A binder for this site, on a bacterial GNAT family protein, has to cover a mostly helical surface where greasy leucine, methionine and aromatic side chains lie among charged ones. Burying the first kind is favorable, but burying the second costs them their water unless the binder supplies a polar partner.

The target sequence is: MNFKRPETLSGPNIVLEPLLPCHREPLRAAAADDSDIWRYFPVNFNGAGQDFDPWFDYTLQRYAEGMHYPFAVRRRSDAKIIGTTRFYDMSYDHRRLSIGSTWYLKEARGTLVNAEVRLLTMSYAFERLAINRLEMITDVRNLNSRAAMRILGAVQEGIMRNHMIYKDGRVRDSILYSIIAPEWPEVKHKLMSKLDYVVEQLAY

The starting design, an 81-residue minibinder, is: MREPERKVRYIKFYLKYSKPSRNEAFKAWYRKQVKEILEDLKKAKGLSPEVKDELRKMIEETKDSPIAKEFKKEFEELIKR

Structure prediction before any mutation:
């Protein structure tokens, strides 16, 4: 048995739309905005590059197979597609999934976009899909991603040595973080305090 | 904790978040979450006495919330089932 396929996840400032073929060109444009972010990804979209179409085709195939549930991220203020994220490594029997393959165009990074994306995806996963455990990984050298995980309250589980091989042959150690269902209310409160300033005063 | 009891606690969070919020777009989002989780609870064949007690506590603790007032009859119907 599989988790049900996601519906559109609408937030106050962004909308997560389940991936469709029509998202190809808007996401290509978003990927062309900033070549520096690909340092820690197994693909390199440098200016959209030759890796983009194979990545998009692969993503649609994994979605059709029920193995990945990808979203395009739309910003409400200008209706622009600004990035993507997905559920993957899903286990219905163990009520577990991962969130990853997350990237945004440059001007959306360091803003509240990612916090709202996390709010929408994690709320859906924990509260509607009733997951017990959420996993996230990043390159051990991606210090910004690691700091963000710690601030969120995700728990470091360990380093997976020689976990991936990048396209250029470089070997990646990945670091695993998790959030379990009893921890979700506190993590949600941290996200809400950042996004809806006045809720910081609520006790949990 | 059983899944229906978790859903009641999640509804309670959104009702509590809505009270201090000054952001109308976030208040609308809280309402949407409450509505969707409530629809999930309605699909259950029946709720245990423990879940019904959690609903009663939630109604009392959040009675000042406009969102809670909007859905009060539906919460009460779940208790009666």
């Amino acid at each position: 048995m599989n988790f049900k396929r996601p519906e559109t996840l609408s937030g106050p400032n962004i909308v997560l739309e389940p991936l469709l073929p029509c998202h190809r060109e808007p996401l290509r444009a978003a990927a062309a905005d900033d070549s520096d972010i690909w340092r820690y990804f197994p693909v390199n979209f440098n200016g959209a590059g030759q890796d983009f179409d194979p990545w998009f085709d692969y993503t649609l195939q994994r979605y059709a197979e029920g193995m990945h549930y990808p979203f395009a991220v739309r910003r409400r203020s200008d209706a622009k597609i600004i990035g993507t994220t997905r559920f993957y490594d899903m286990s219905y029997d163990h009520r577990r999934l991962s969130i990853g393959s997350t990237w945004y165009l440059k001007e959306a990074r360091g803003t509240l976009v990612n916090a709202e994306v996390r709010l929408l995806t994690m709320s859906y996963a924990f509260e509607r899909l009733a997951i017990n455990r959420l996993e996230m990984i990043t390159d051990v050298r991606n210090l910004n991603s690691r700091a963000a995980m710690r601030i969120l309250g995700a728990v470091q589980e360990g380093i997976m040595r020689n976990h991936m091989i990048y396209k250029d042959g470089r070997v990646r150690d990945s670091i695993l973080y998790s959030i379990i269902a009893p921890e979700w209310p506190e993590v949600k409160h941290k996200l809400m305090s950042k996004l809806d300033y006045v809720v910081e005063q609520l006790a949990y | 904790m059983r899944e229906p009891e978790r859903k009641v606690r999640y509804i309670k969070f959104y009702l509590k978040y809505s009270k201090p919020s000054r952001n109308e777009a976030f208040k609308a989002w809280y309402r949407k979450q409450v509505k969707e989780i409530l629809e999930d609870l309605k699909k259950a064949k029946g709720l245990s006495p423990e879940v019904k007690d959690e609903l009663r506590k939630m109604i009392e603790e959040t009675k000042d919330s406009p969102i809670a007032k909007e859905f009060k009859k539906e919460f009460e119907e779940l208790i009666k089932r």

All structures and changes in binding described here are computed by a model, and none is measured. The binder meets the target with its first two helices and the loop between them. Each trial mutates the template, meaning the best design so far.

## Trial 1: Phe13 and Tyr17

With F13Q+Y17F, predicted affinity falls sharply. In the template's first helix, Phe13 rests against the target's Pro185 and Lys188, while Tyr17 lies on its His189, Met192, Val199 and Leu202. The mutations replace one ring with a polar amide and take the hydroxyl off the other. The variant cannot be placed reliably on the target, so its contacts offer no explanation, and neither mutation can be blamed alone.

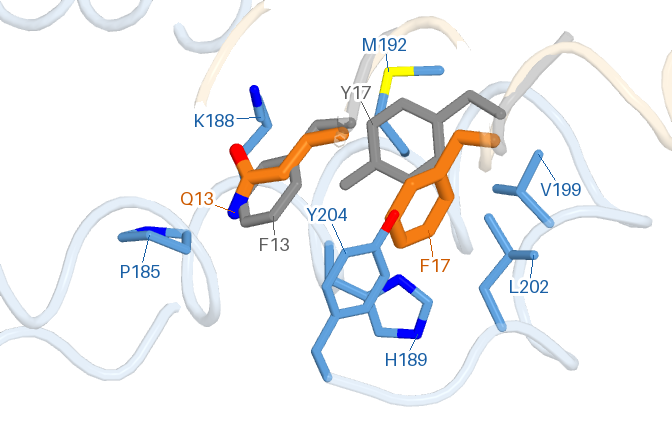
F13Q+Y17F, laid onto the template's pose near target Pro185, Lys188, His189 and Met192, with old side chains gray, new ones orange and target residues blue. Dashes in these pictures mark polar contacts in a single prediction; a bond that most other predictions lack is treated as absent in the text.

## Trial 2: Tyr30

Y30H gives a much lower predicted affinity. Tyr30, in the second helix, lies against target Met192 and hydrogen bonds to target Asp196. Histidine keeps the methionine contact but loses the bond, probably because it is too short to reach. The binder's Arg6 gains backbone hydrogen bonds elsewhere, but these do not compensate. Tyrosine seems suited to this spot because it serves a nonpolar neighbor and a charged one at once.

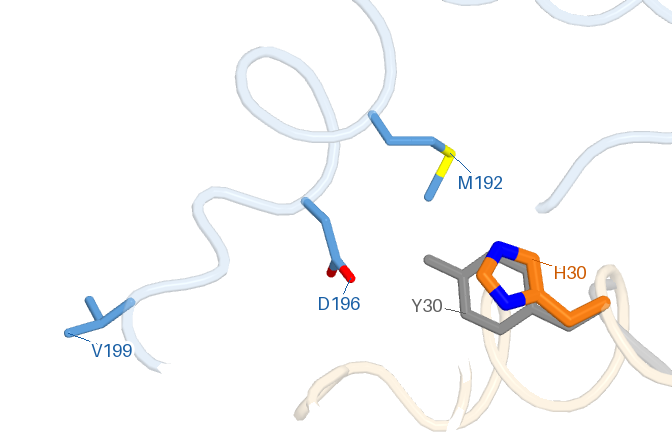
Y30H beside target Met192, Asp196 and Val199.

## Trial 3: Phe26

Predicted affinity rises with F26W. Phe26, in the second helix, already sits among the target's Pro12, Met192, Leu195 and Asp196. Tryptophan keeps these neighbors, extends to Glu116 and Leu119, and hydrogen bonds to the backbone of Leu195. The larger ring probably fills the space better, and its NH is a donor that phenylalanine lacks. This variant becomes the template.

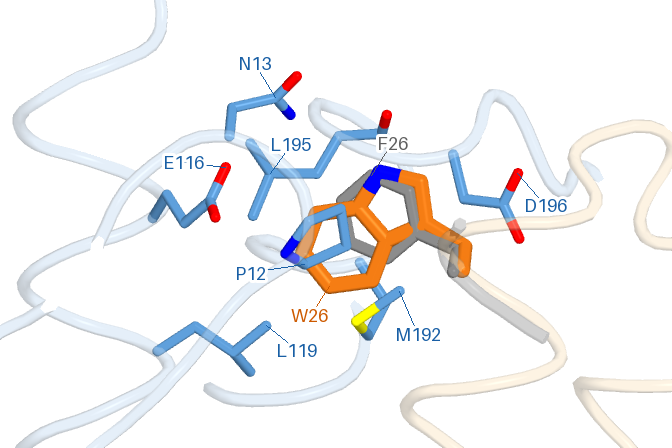
F26W among target Pro12, Glu116, Leu119, Met192, Leu195 and Asp196.

## Trial 4: Phe13 and Ile37

F13Y+I37N lowers predicted affinity. Phe13 rests on target Lys188, which the tyrosine only grazes. In the second helix, Ile37 is just within reach of target Glu127 and Arg128, and asparagine makes a hydrogen bond to Glu127. Meanwhile the binder's Glu3, Arg6 and Tyr10 lose contacts, and its Lys7 comes close to the like charge of Arg128. The new bond may not repay this disturbance of the first helix. The template stays.

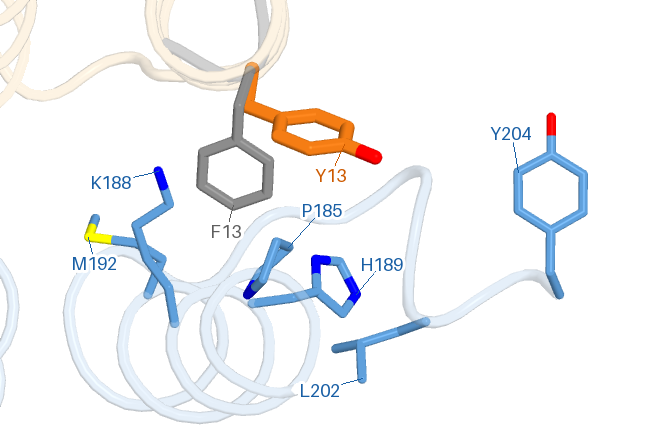
F13Y near target Pro185, Lys188, His189 and Met192.

## Trial 5: Lys16 and Lys32

K16N+K32A leaves predicted affinity about the same. Lys16, in the first helix, brushes target Leu202 and Ala203, and Lys32, in the second, brushes target Ser10. Neither shorter replacement keeps a lasting contact, although the binder's Glu36 now leans on target Arg128. These lysines appear to contribute little at the rim, and the mutations are not kept.

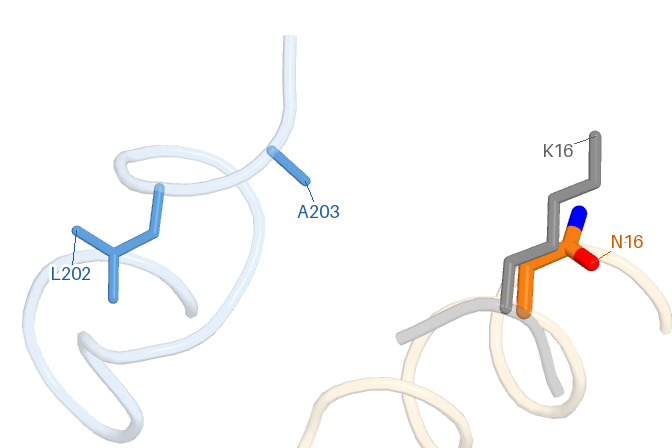
K16N near target Leu202 and Ala203.

## Trial 6: Tyr10 and Tyr17

Predicted affinity holds roughly level with Y10I+Y17W. Tyr10, in the first helix, spans target Glu127 and Trp184, whereas isoleucine reaches only Glu127. Tryptophan at 17 stays on the target's His189 and Met192 but exchanges Val198 and Leu202 for Ser193. Nearby, the binder's Glu3 and Lys7 lose contacts, Arg6 switches partners and Phe13 gains target Met192. Gains and losses may cancel, and the template is unchanged.

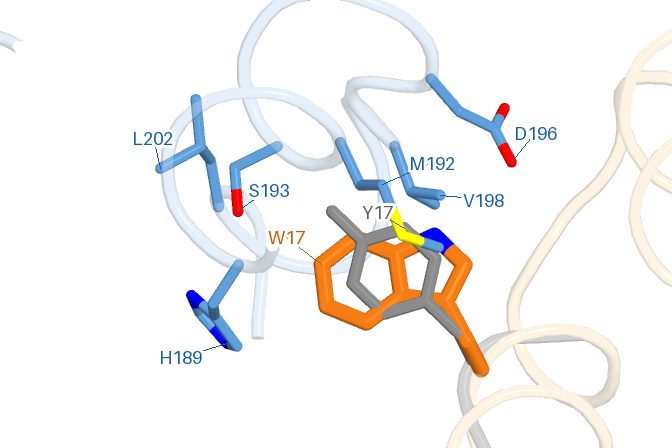
Y17W near target His189, Met192, Ser193, Val198 and Leu202.

## Trial 7: Lys7 and Asn23

For K7H+N23D, predicted affinity is far lower. Lys7, in the first helix, hydrogen bonds to the backbone of target Glu127, and Asn23, in the loop, lies at the fringe of target Asp196. Histidine may lack the reach for that bond, and aspartate could repel Asp196. Both ideas remain guesses, since the variant has no dependable modelled pose.

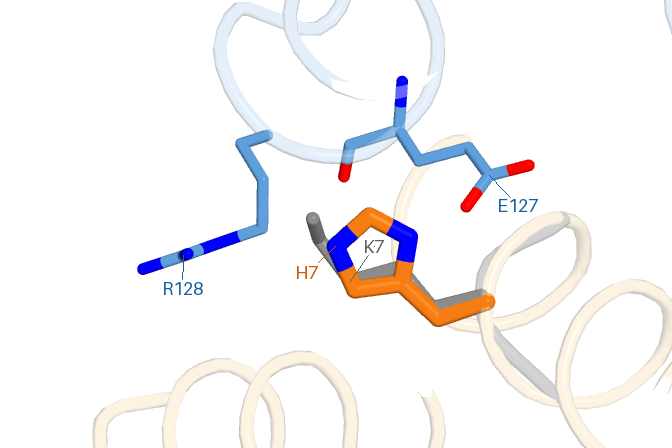
K7H, laid onto the template's pose, beside target Glu127 and Arg128.

## Trial 8: Tyr17 and Pro20

Y17F+P20K raises predicted affinity. Phe17 retains the target's His189 and Met192 and touches Asp196 in place of Val198 and Leu202. Pro20, at the end of the first helix, skims target Val198, while lysine finds no consistent partner here. The binder's Arg6 also loses its bond to target Asn132.

The contacts do not readily explain the gain. Replacing proline may ease the helix backbone, but neither mutation is isolated. Y17F also appears in trial 1, so its effect probably depends on its companion mutation or the template, if it matters at all. Both mutations are carried forward.

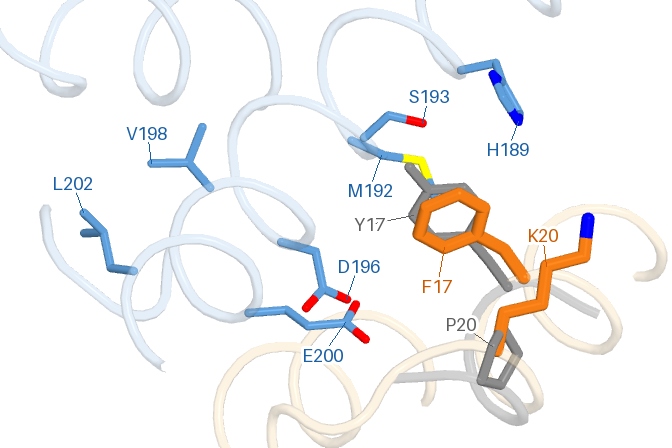
Y17F+P20K near target His189, Met192, Asp196 and Val198.

## Trial 9: Glu3 and Ile37

Predicted affinity is higher with E3I+I37L. At the start of the first helix, isoleucine takes over Glu3's contact with target Ala130, a more natural match for a methyl group. Leu37 settles against target Glu127, which Ile37 hardly reaches. The binder's Arg6 gains hydrogen bonds to target Asn132 and to the backbone of Phe126 and Ile131. Closer nonpolar packing may seat this end of the interface better, though the credit cannot be divided. The pair joins the template.

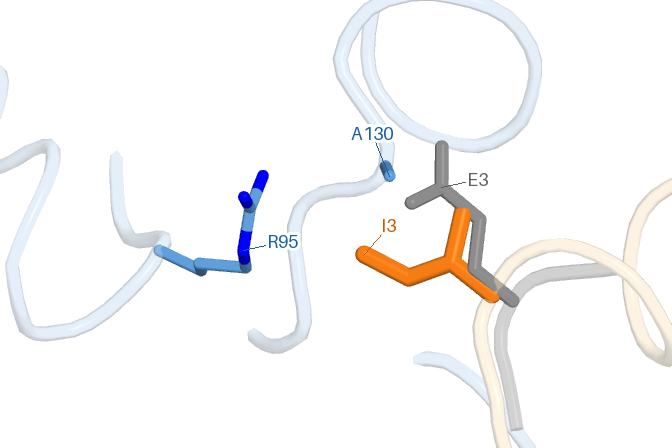
E3I near target Arg95 and Ala130.

## Trial 10: Arg9 and Glu36

R9M+E36F makes little difference to predicted affinity. Arg9, in the first helix, has no regular partner, while methionine reaches target Pro185. Phenylalanine at 36 still lies against target Arg128 but gives up the glutamate's salt bridge, and the binder's Arg6 loses its bond to the target's Phe126 backbone. Added packing may offset the polar losses, or the bridge may be worth little. Neither mutation is retained.

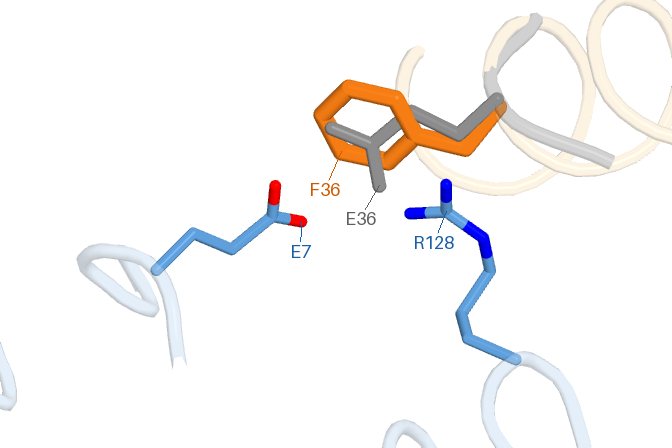
E36F near target Glu7 and Arg128.

## Trial 11: Leu55

With L55I, predicted affinity is essentially unchanged. Position 55 lies in the third helix, and neither isomer has a stable contact with the target. A conservative swap away from the interface has little to act on, and the template keeps leucine.

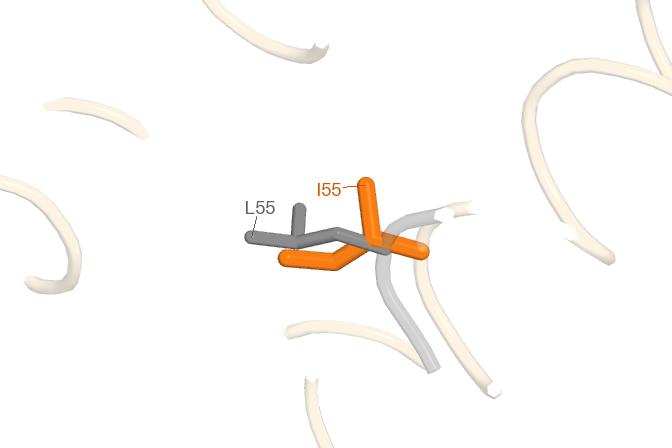
L55I, with no target residue close enough to be drawn.

## Trial 12: Tyr10 and Trp29

Predicted affinity falls with Y10F+W29T. Phe10 preserves the tyrosine's contacts with target Glu127 and Trp184. Trp29, in the second helix, covers the target's Pro12, Leu119 and Leu120 and hydrogen bonds to the backbone of Ser10, but threonine keeps only Pro12. The binder's Arg6 and Tyr14 also lose contacts. Uncovering the leucines is the likeliest cause, although W29T is not tested alone. The variant is set aside.

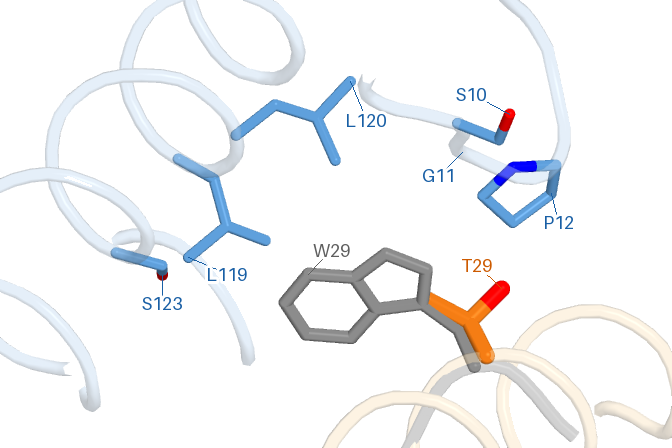
W29T near target Ser10, Pro12, Leu119 and Leu120.

## Trial 13: Phe13 and Ile79

F13D+I79L yields about the same predicted affinity. Phe13 lies on the target's Lys188, His189 and Met192, whereas aspartate only skirts Pro185, Lys188 and His189. The binder's Arg6 loses its bond to the target's Phe126 backbone. Position 79, in the fourth helix, makes no sustained contact with either side chain.

Attraction to Lys188 might make up for the lost packing. In any case, this template does not seem to need a ring at 13, which cautions against blaming that position alone in trials 1 and 4. The mutations are not adopted.

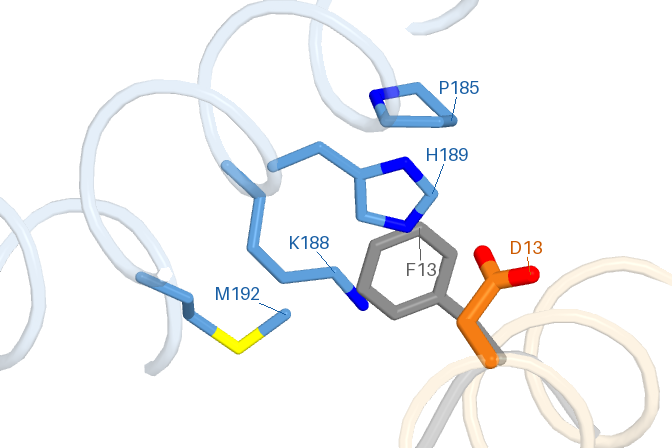
F13D near target Pro185, Lys188, His189 and Met192.

## Trial 14: Ile59

Predicted affinity scarcely moves with I59M. This third-helix position does not engage the target as either isoleucine or methionine. One hydrophobic residue appears to stand in for the other, and the template remains.

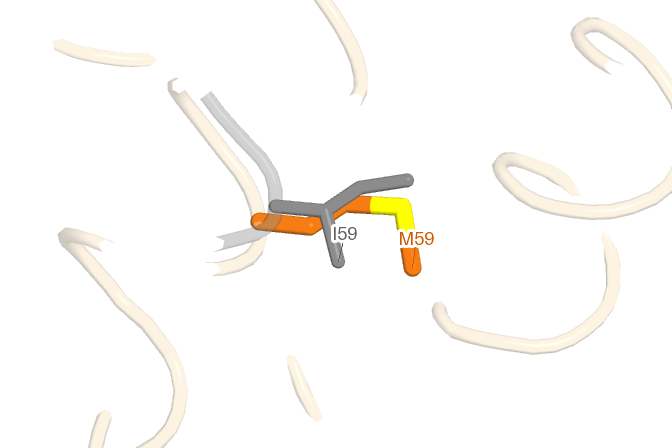
I59M, with no target residue near enough to show.

## Trial 15: Trp26 and Glu36

W26Q+E36D brings a steep fall in predicted affinity. In the template, Trp26 nestles among the target's Pro12, Glu116, Leu119, Leu195 and Asp196 and bonds to the Leu195 backbone, while Glu36 forms a salt bridge with target Arg128. No trustworthy pose emerges for the variant. Since position 26 responds to a larger ring in trial 3 and the bridge is lost without net harm in trial 10, removing the tryptophan is the more plausible cause.

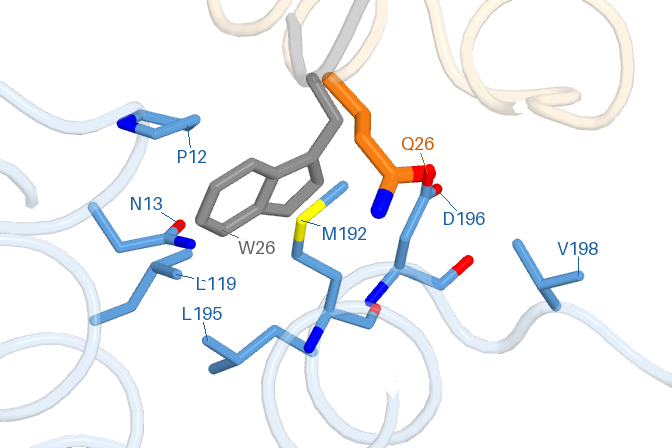
W26Q, laid onto the template's pose, among target Pro12, Leu119, Met192, Leu195 and Asp196.

## What the target wants

The best design is the template from trial 9, carrying E3I+Y17F+P20K+F26W+I37L. Its predicted affinity is far higher than the starting design's, and its interface is modelled with confidence.

Its sequence is: MRIPERKVRYIKFYLKFSKKSRNEAWKAWYRKQVKELLEDLKKAKGLSPEVKDELRKMIEETKDSPIAKEFKKEFEELIKR

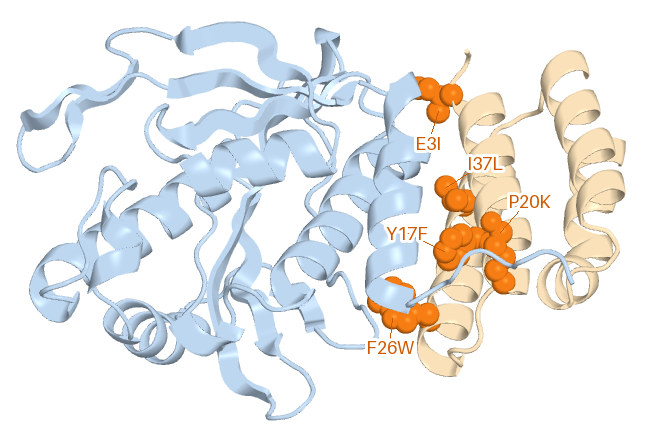
The final complex, with the target pale blue, the binder pale orange and side chains that differ from the start as orange spheres.

The predictions favor large aromatic residues with hydrogen bond donors on the binder's second helix. Trp26 and Trp29 cover the target's patch of Pro12, Leu119, Leu120 and Leu195 and bond to its backbone, while Tyr30 links target Met192 and Asp196. The evidence is cleanest at 26 and 30, where mutations are tested singly.

On the first helix, the favored design places a ring at 17 against target His189 and Met192, and long donors at 6 and 7 against the target backbone around Phe126, Glu127 and Ile131. Its Tyr14 and loop residue Ser21 bond to target Glu127 and Asp196 respectively, though neither is varied. Nonpolar residues at 3 and 37 are favored as a pair, as are Phe17 and Lys20.

Binder positions 9, 10, 13, 16, 32 and 36 tolerate some substitutions, and conservative swaps in the third and fourth helices offer no predicted gain. The predictions argue most against smaller polar residues at 26, 29 and 30, and advise caution with histidine at 7 combined with an acid at 23.